User: The target is ribosomal RNA large subunit methyltransferase H from Bacillota.

Target sequence: MKYRIISVGRIRESFYLEGVREYLKRLGPYTSIELIDGLEEKIGPRAGEKEIQAILQKEAEKIRRWLDKDEILVVLDLEGQVRSSEEMARQLEKWNASGKSRVTFLLGAAHGLANEIKQQAQETISLSRLTFPHQMAVLILAEQIYRGFKILKGEPYHR

Starting minibinder: MSKSKEKKRQVVTVRFGDDDDPNWFFVILVGDTTDELVEKIRRIEKEAKDPDEGRRRISELLG

Structure prediction before any mutation:
Amino acid sequence: MKYRIISVGRIRESFYLEGVREYLKRLGPYTSIELIDGLEEKIGPRAGEKEIQAILQKEAEKIRRWLDKDEILVVLDLEGQVRSSEEMARQLEKWNASGKSRVTFLLGAAHGLANEIKQQAQETISLSRLTFPHQMAVLILAEQIYRGFKILKGEPYHR
Amino acid sequence: MSKSKEKKRQVVTVRFGDDDDPNWFFVILVGDTTDELVEKIRRIEKEAKDPDEGRRRISELLG
Repeated sequence: MKYRIISVGRIRESFYLEGVREYLKRLGPYTSIELIDGLEEKIGPRAGEKEIQAILQKEAEKIRRWLDKDEILVVLDLEGQVRSSEEMARQLEKWNASGKSRVTFLLGAAHGLANEIKQQAQETISLSRLTFPHQMAVLILAEQIYRGFKILKGEPYHR
Repeated sequence: MSKSKEKKRQVVTVRFGDDDDPNWFFVILVGDTTDELVEKIRRIEKEAKDPDEGRRRISELLG
């Protein structure tokens, strides 16, 4: 099983980049994992709903170039199912046994994701009922994937 | 001489664009990959004229 994180939003601040890199590095003994960012389109501060929808469609076209039919697409969205760390670990175990080639986690930028992309998802999850900046959400996701593997392996980390 | 066809446990980080480029982005790959794949990524890093070209070529390479 291979893992991929696609962040539509860019990870520009060094604090978040260094944290994300650290958790991805820690994942190396457990899985292959890739992270790609920067699929977001520019949008003006005065953009109306039609312009927002046009931008989401352009982002969707970029996202589709990264997607494969032989994968599990997992969308992160505030309306998704909130899960405990133990539930995430069980979900990772299920995906690892699924026979699929890859799990892809997808995080939208400031305006979320096009509905057509969300409808392609096999799973929609939420990290919390709280709202996080996208960079922080990527960091939290990387840490939770790592925590999930530590739980599955019975290794000290989740206390 | 590296054996680019065999998979190895690797950590690869590639940034496209200079620190001052507002469109810079990165790709992080961790796990089993080949030296050939890494070399192709490094070539794209050197050849792409801007981050958008880099992103497009990386997406075509990685699938």

Model: All structures and effects on binding here are computed predictions, not measurements.

User: The first candidate is Gly63Arg. The binder's terminal Gly63 makes a backbone hydrogen bond to target Arg102. Would this bind more strongly or more weakly?

Model: More strongly, by prediction, so it becomes the running best. Arg63 keeps that bond and adds one to the backbone of target Leu67, which may anchor the binder's tail.

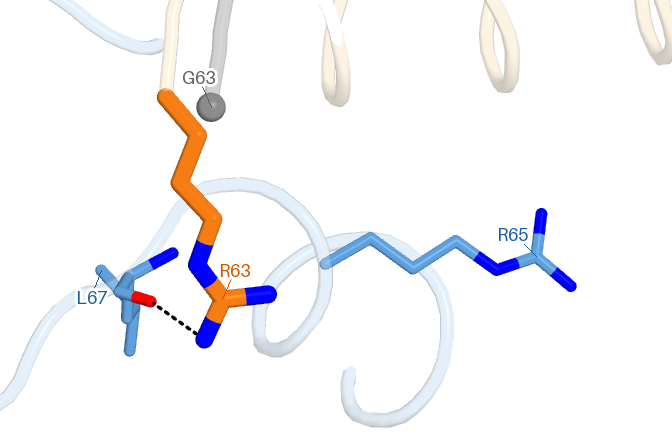
Gly63Arg near target Arg65 and Leu67, with the old side chain gray, the new one orange and target residues blue. These views use one predicted model apiece and draw its polar contacts as dashes; some don't hold up in repeat predictions, and the text doesn't count them.

User: Binder loop residue Trp24 lies against target Arg10 and Arg12, with a backbone hydrogen bond to Arg10. Is Trp24Gly likely to hurt the interaction?

Model: No, it is predicted to help, and it carries forward. Gly24 only grazes target Arg10 and Gly38, but binder Asp21 replaces Pro22 in bonding to Arg10, and binder Arg55 no longer sits near that like charge. A more flexible loop may settle better here.

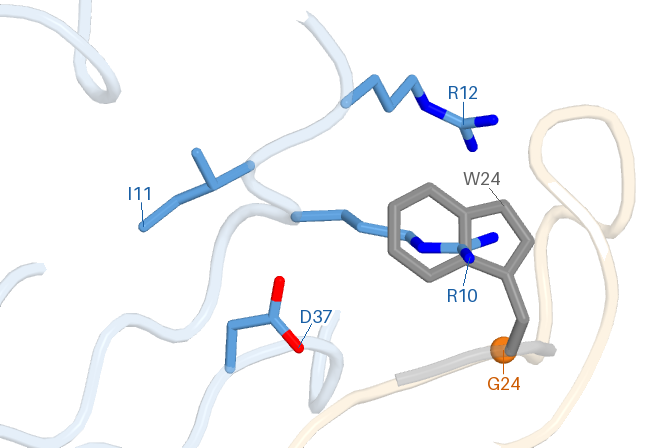
Trp24Gly beside target Arg10, Ile11, Arg12 and Asp37.

User: Phe26, on the binder's second strand, contacts target Ile11, Leu17 and Leu35 and pairs backbones with Asp37. Would Phe26Glu hurt how the binder sticks?

Model: No, little effect is predicted, and the running best stands. The pose shifts, and Glu26 forms a salt bridge with target Arg10. This and other new salt bridges may offset lost packing and repulsion from target Asp37.

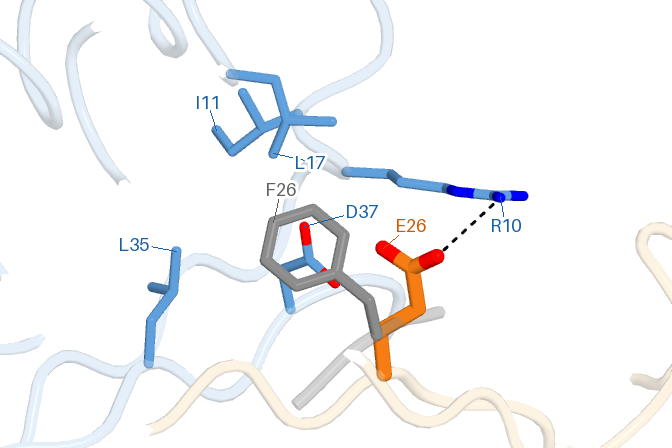
Phe26Glu among target Arg10, Ile11, Leu17, Leu35 and Asp37.

User: Val11, on the binder's first strand, rests against target Lys25. Is Val11Glu a stronger or a weaker candidate?

Model: Far stronger in the prediction, making it the running best. Glu11 forms a salt bridge with target Arg21, so an acid probably suits this basic stretch of helix better than a hydrophobic group does.

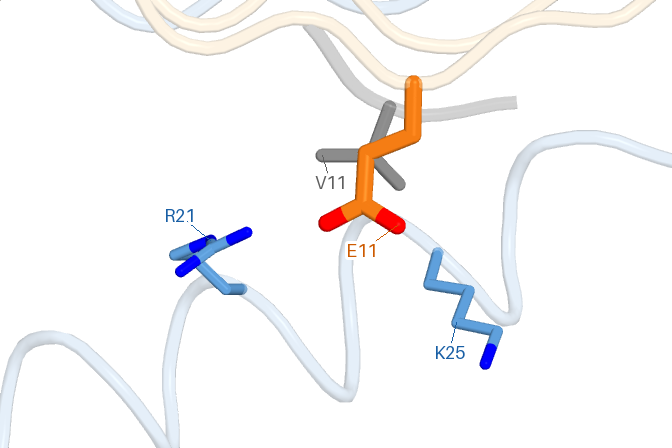
Val11Glu beside target Arg21 and Lys25.

User: Binder Phe26 now touches target Leu17 and Asp37. Is Phe26Thr likely to harm the interaction?

Model: Yes, the predicted loss is large, so Phe26 stays. Thr26 hydrogen-bonds to target Asp37, but the pose shifts and binder Val30 loses its backbone pairing with target Ile33. The small polar side chain may hold the strand in place less well.

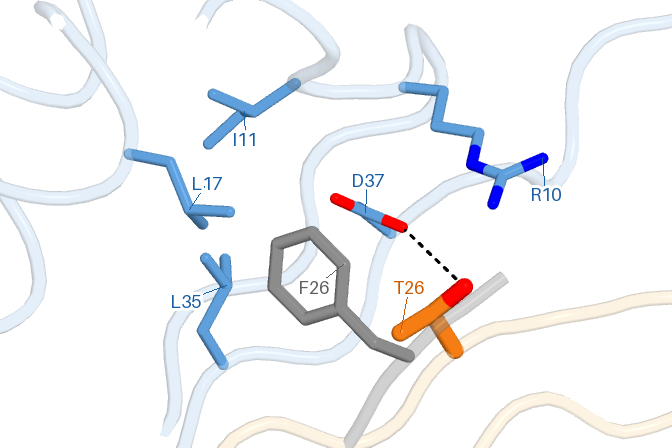
Phe26Thr among target Arg10, Ile11, Leu17, Leu35 and Asp37.

User: Ile28, on the binder's second strand, nestles against target Arg21, Leu24 and Leu35. Would Ile28Phe hurt binding?

Model: No, no real effect is expected, and Ile28 stays. Phe28 still touches target Arg21 and Leu24 and keeps the backbone pairing with Leu35, though it no longer packs there. The larger ring may compensate.

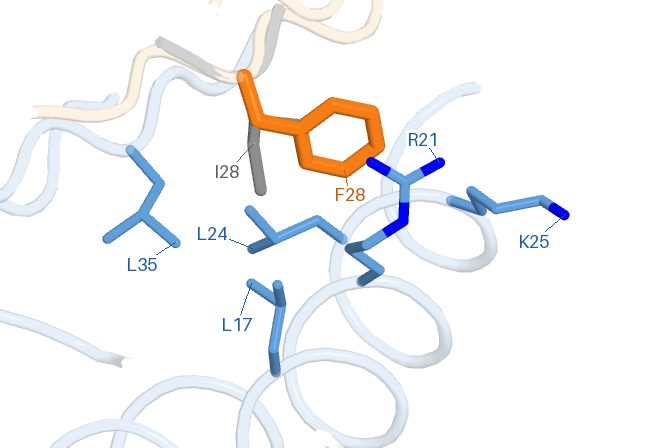
Ile28Phe among target Leu17, Arg21, Leu24, Lys25 and Leu35.

User: Starting from those same isoleucine contacts, would Ile28Leu be stronger or weaker?

Model: Far weaker, as modelled, so it is dropped. Leu28 touches the same target residues as Phe28, so the contacts don't explain the difference.

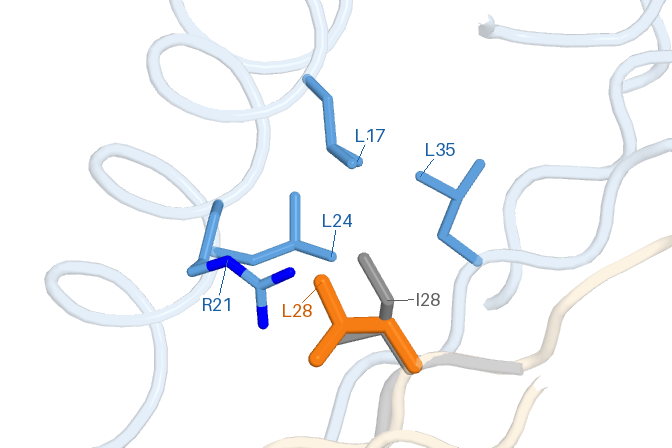
Ile28Leu among target Leu17, Arg21, Leu24 and Leu35.

User: Binder loop residue Arg9 leans on target Pro29. Is Arg9Lys likely to hurt?

Model: No, the predicted interaction stays about the same, and Arg9 remains. Lys9 hydrogen-bonds to the backbone of target Gly28, apparently trading one modest contact for another.

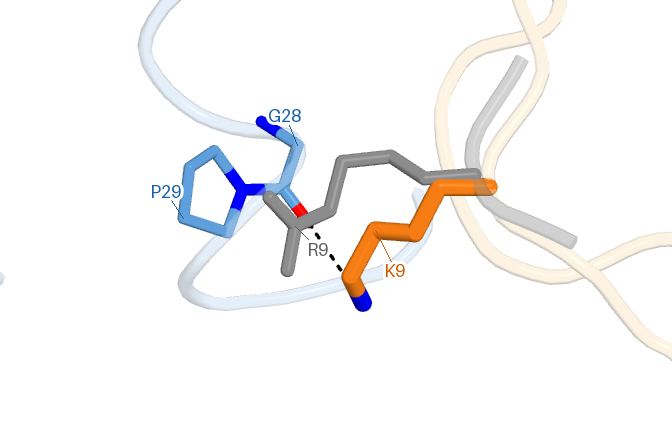
Arg9Lys beside target Gly28 and Pro29.

User: Asp32, in a binder loop, bonds through its backbone to target Ser32. Would Asp32Glu loosen the binder's hold?

Model: No real change is predicted, so Asp32 stays. Glu32 makes the same bond, which presumably depends little on side-chain length.

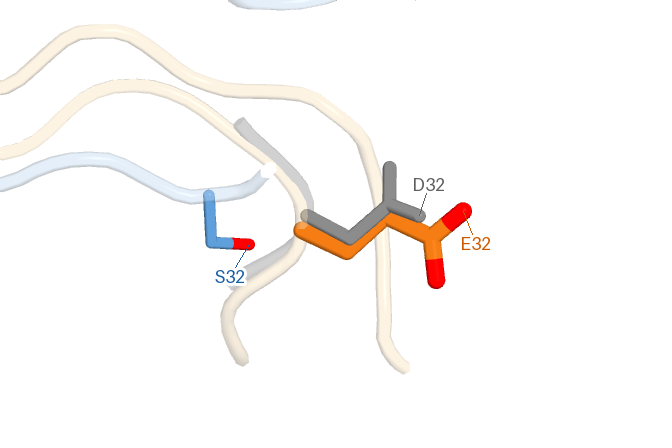
Asp32Glu beside target Ser32.

User: Val30, on the binder's second strand, touches target Leu24 and pairs backbones with Ile33. Is Val30Asp stronger or weaker?

Model: Neither; it is computed to be about equivalent and is not kept. Asp30 loses the packing but retains the backbone pairing, which may matter more here.

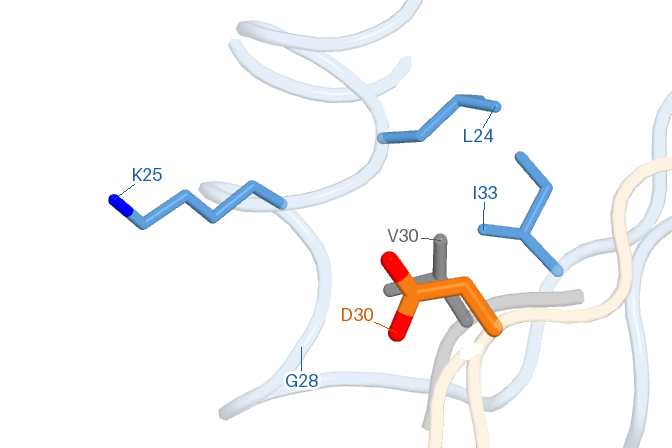
Val30Asp near target Leu24, Lys25, Gly28 and Ile33.

User: Is Val30Asn, replacing that same valine against target Leu24, likely to hurt?

Model: No, predicted binding stays level, and Val30 remains. Asn30 keeps both the packing and the backbone pairing, again suggesting a tolerant position.

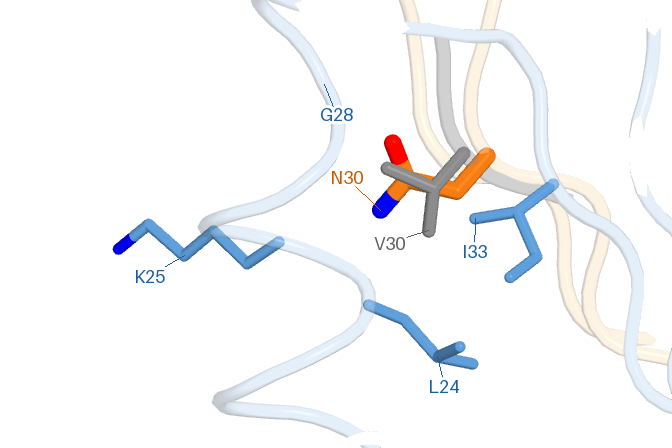
Val30Asn near target Leu24, Lys25, Gly28 and Ile33.

User: With Glu11 now in the binder, and Phe26 against target Leu17 and Asp37, would Phe26Glu hurt?

Model: Yes, it's predicted to hurt badly and is dropped. Glu26 sits near the like charge of target Asp37, this time without a salt bridge to Arg10. The pose shifts, and hydrogen bonds to target Ser32 and Gly38 disappear. Uncompensated repulsion may explain why a once neutral edit is costly in this background.

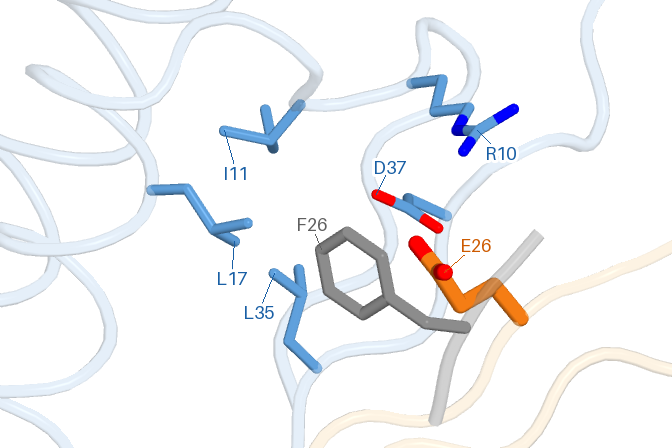
Phe26Glu among target Arg10, Ile11, Leu17, Leu35 and Asp37.

User: Binder Glu11 has its salt bridge with target Arg21. Would Glu11Ile be stronger or weaker?

Model: Weaker, by prediction, so Glu11 stays. Ile11 rests on target Lys25 as valine did, supporting the idea that charge is what helps here.

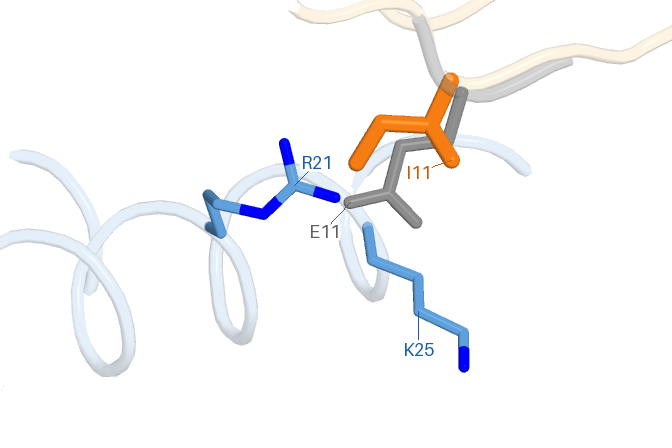
Glu11Ile beside target Arg21 and Lys25.

User: Phe25, on the binder's second strand, lies over target Gly38. Is Phe25Ile likely to harm the interaction?

Model: Yes, a large loss is predicted, and Phe25 stays. Ile25 touches target Trp66 instead, while binder Arg55 loses its packing against target Leu39. The flat ring may fit better over glycine and support neighboring contacts.

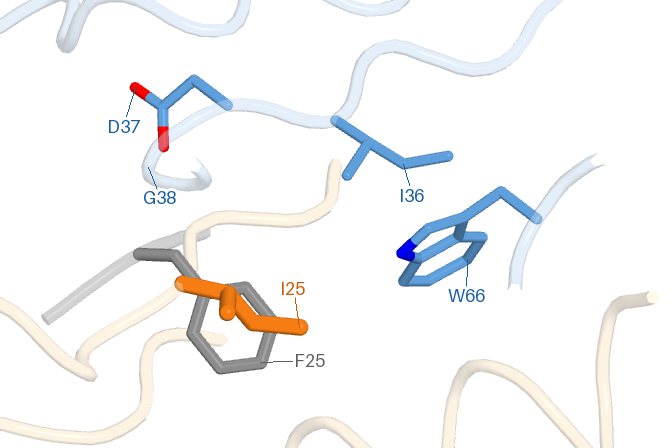
Phe25Ile among target Ile36, Asp37, Gly38 and Trp66.

User: Binder loop residue Thr33 has no consistent contact with the target. Would Thr33Tyr hurt binding?

Model: No, it is expected to help and becomes the running best. Tyr33 lies against target Ser32 and hydrogen-bonds to Glu34. Its longer reach probably accounts for the gain, even though binder Glu11's salt bridge is absent from this structure.

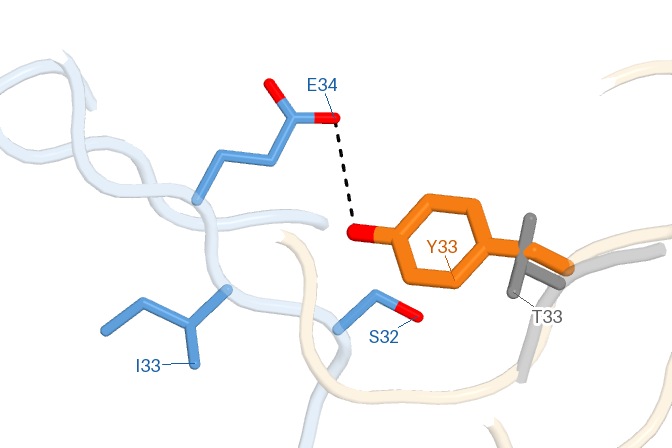
Thr33Tyr beside target Ser32, Ile33 and Glu34.

User: Binder Tyr33 has those contacts. On the binder's second helix, Ile58 touches target Trp66, and Ser59 touches target Arg65 and Trp66. Is Tyr33Trp/Ile58Leu/Ser59Ala stronger or weaker?

Model: Stronger, as modelled, and all three edits carry forward. Trp33 spreads across target Lys2, Ser32 and Glu34, Leu58 only skims target Trp66, and Ala59 keeps serine's contacts. Binder Glu11's salt bridge also returns. The broader ring may contribute, but no single edit can be credited.

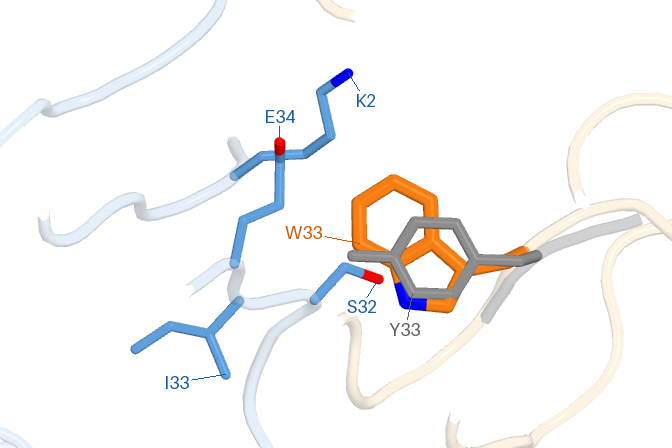
Tyr33Trp near target Lys2, Ser32, Ile33 and Glu34.

User: Leu29, on the binder's second strand, only brushes target Ile33 and Glu34. Is Leu29Ile likely to hurt?

Model: Yes, predicted binding weakens, so Leu29 stays. Ile29 makes equally faint contact, but binder Ile28 and Arg63 lose their packing against target Arg21 and Arg65, respectively. The effect may be indirect.

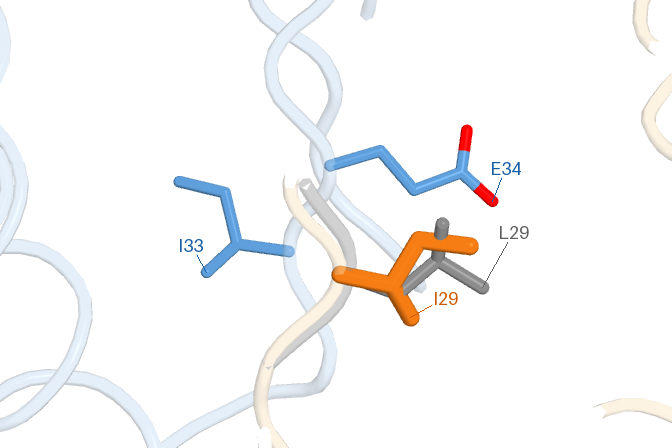
Leu29Ile beside target Ile33 and Glu34.

User: Binder Ala59 sits against target Arg65 and Trp66. Would Ala59Trp hurt how the binder sticks?

Model: Yes, it's predicted to hurt greatly, and Ala59 stays. Trp59 reaches target Arg4, Trp66, Asp68 and Arg102, but binder Asp18 and Asp21 lose their backbone bonds to target Arg10. The bulk probably disturbs the fit elsewhere.

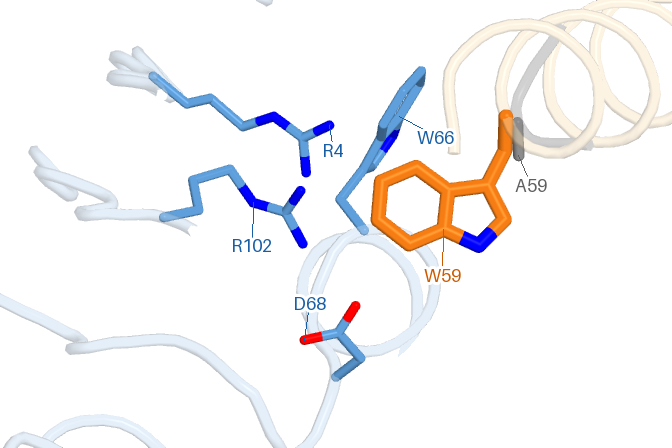
Ala59Trp near target Arg4, Trp66, Asp68 and Arg102, with the old binder laid onto the new pose.

User: Binder Phe26 now contacts target Ile11, Leu17, Leu35 and Asp37. Is Phe26Val a stronger or a weaker candidate?

Model: Neither; it is predicted to be about equivalent, and Phe26 remains. Val26 keeps only the contacts with target Asp37, while binder Gly17 and Asp19 gain backbone bonds to target Arg10 and Arg12. These may make up for the missing ring.

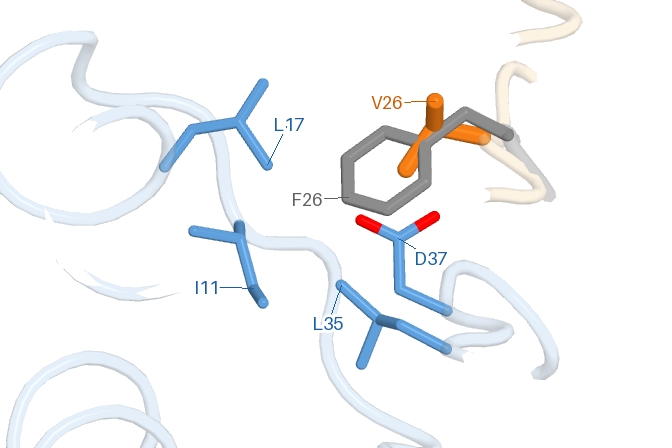
Phe26Val among target Ile11, Leu17, Leu35 and Asp37.

User: Which candidate is best overall?

Model: The one carrying Val11Glu/Trp24Gly/Thr33Trp/Ile58Leu/Ser59Ala/Gly63Arg. It is predicted to bind far better than the start, with a confidently modelled interface.

Its sequence: MSKSKEKKRQEVTVRFGDDDDPNGFFVILVGDWTDELVEKIRRIEKEAKDPDEGRRRLAELLR

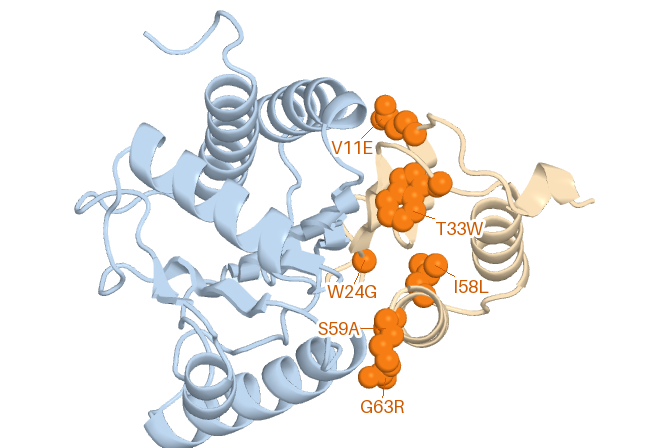
The final complex, with the target pale blue, the binder pale orange and side chains that differ from the start as orange spheres.

User: What does this target want from a binder?

Model: The predictions favor a strand whose positions 26, 28 and 30 pair backbones with target Asp37, Leu35 and Ile33. Along it, they favor Phe25, Leu29, a hydrophobic phenylalanine or valine at 26, and isoleucine or phenylalanine at 28. Binder positions 9, 30 and 32 tolerate the substitutions tried.

Around the strand, they favor an acid at binder position 11 facing target Arg21, glycine at 24 near target Arg10, a large aromatic at 33 over target Ser32 and Glu34, a small residue at 59 against target Trp66, and arginine at 63 reaching the target's backbone.

They argue against tryptophan at 59 and against polar or acidic residues at 26, which are neutral at best. Even conservative edits need care, since Phe25Ile, Ile28Leu and Leu29Ile all weaken predicted binding.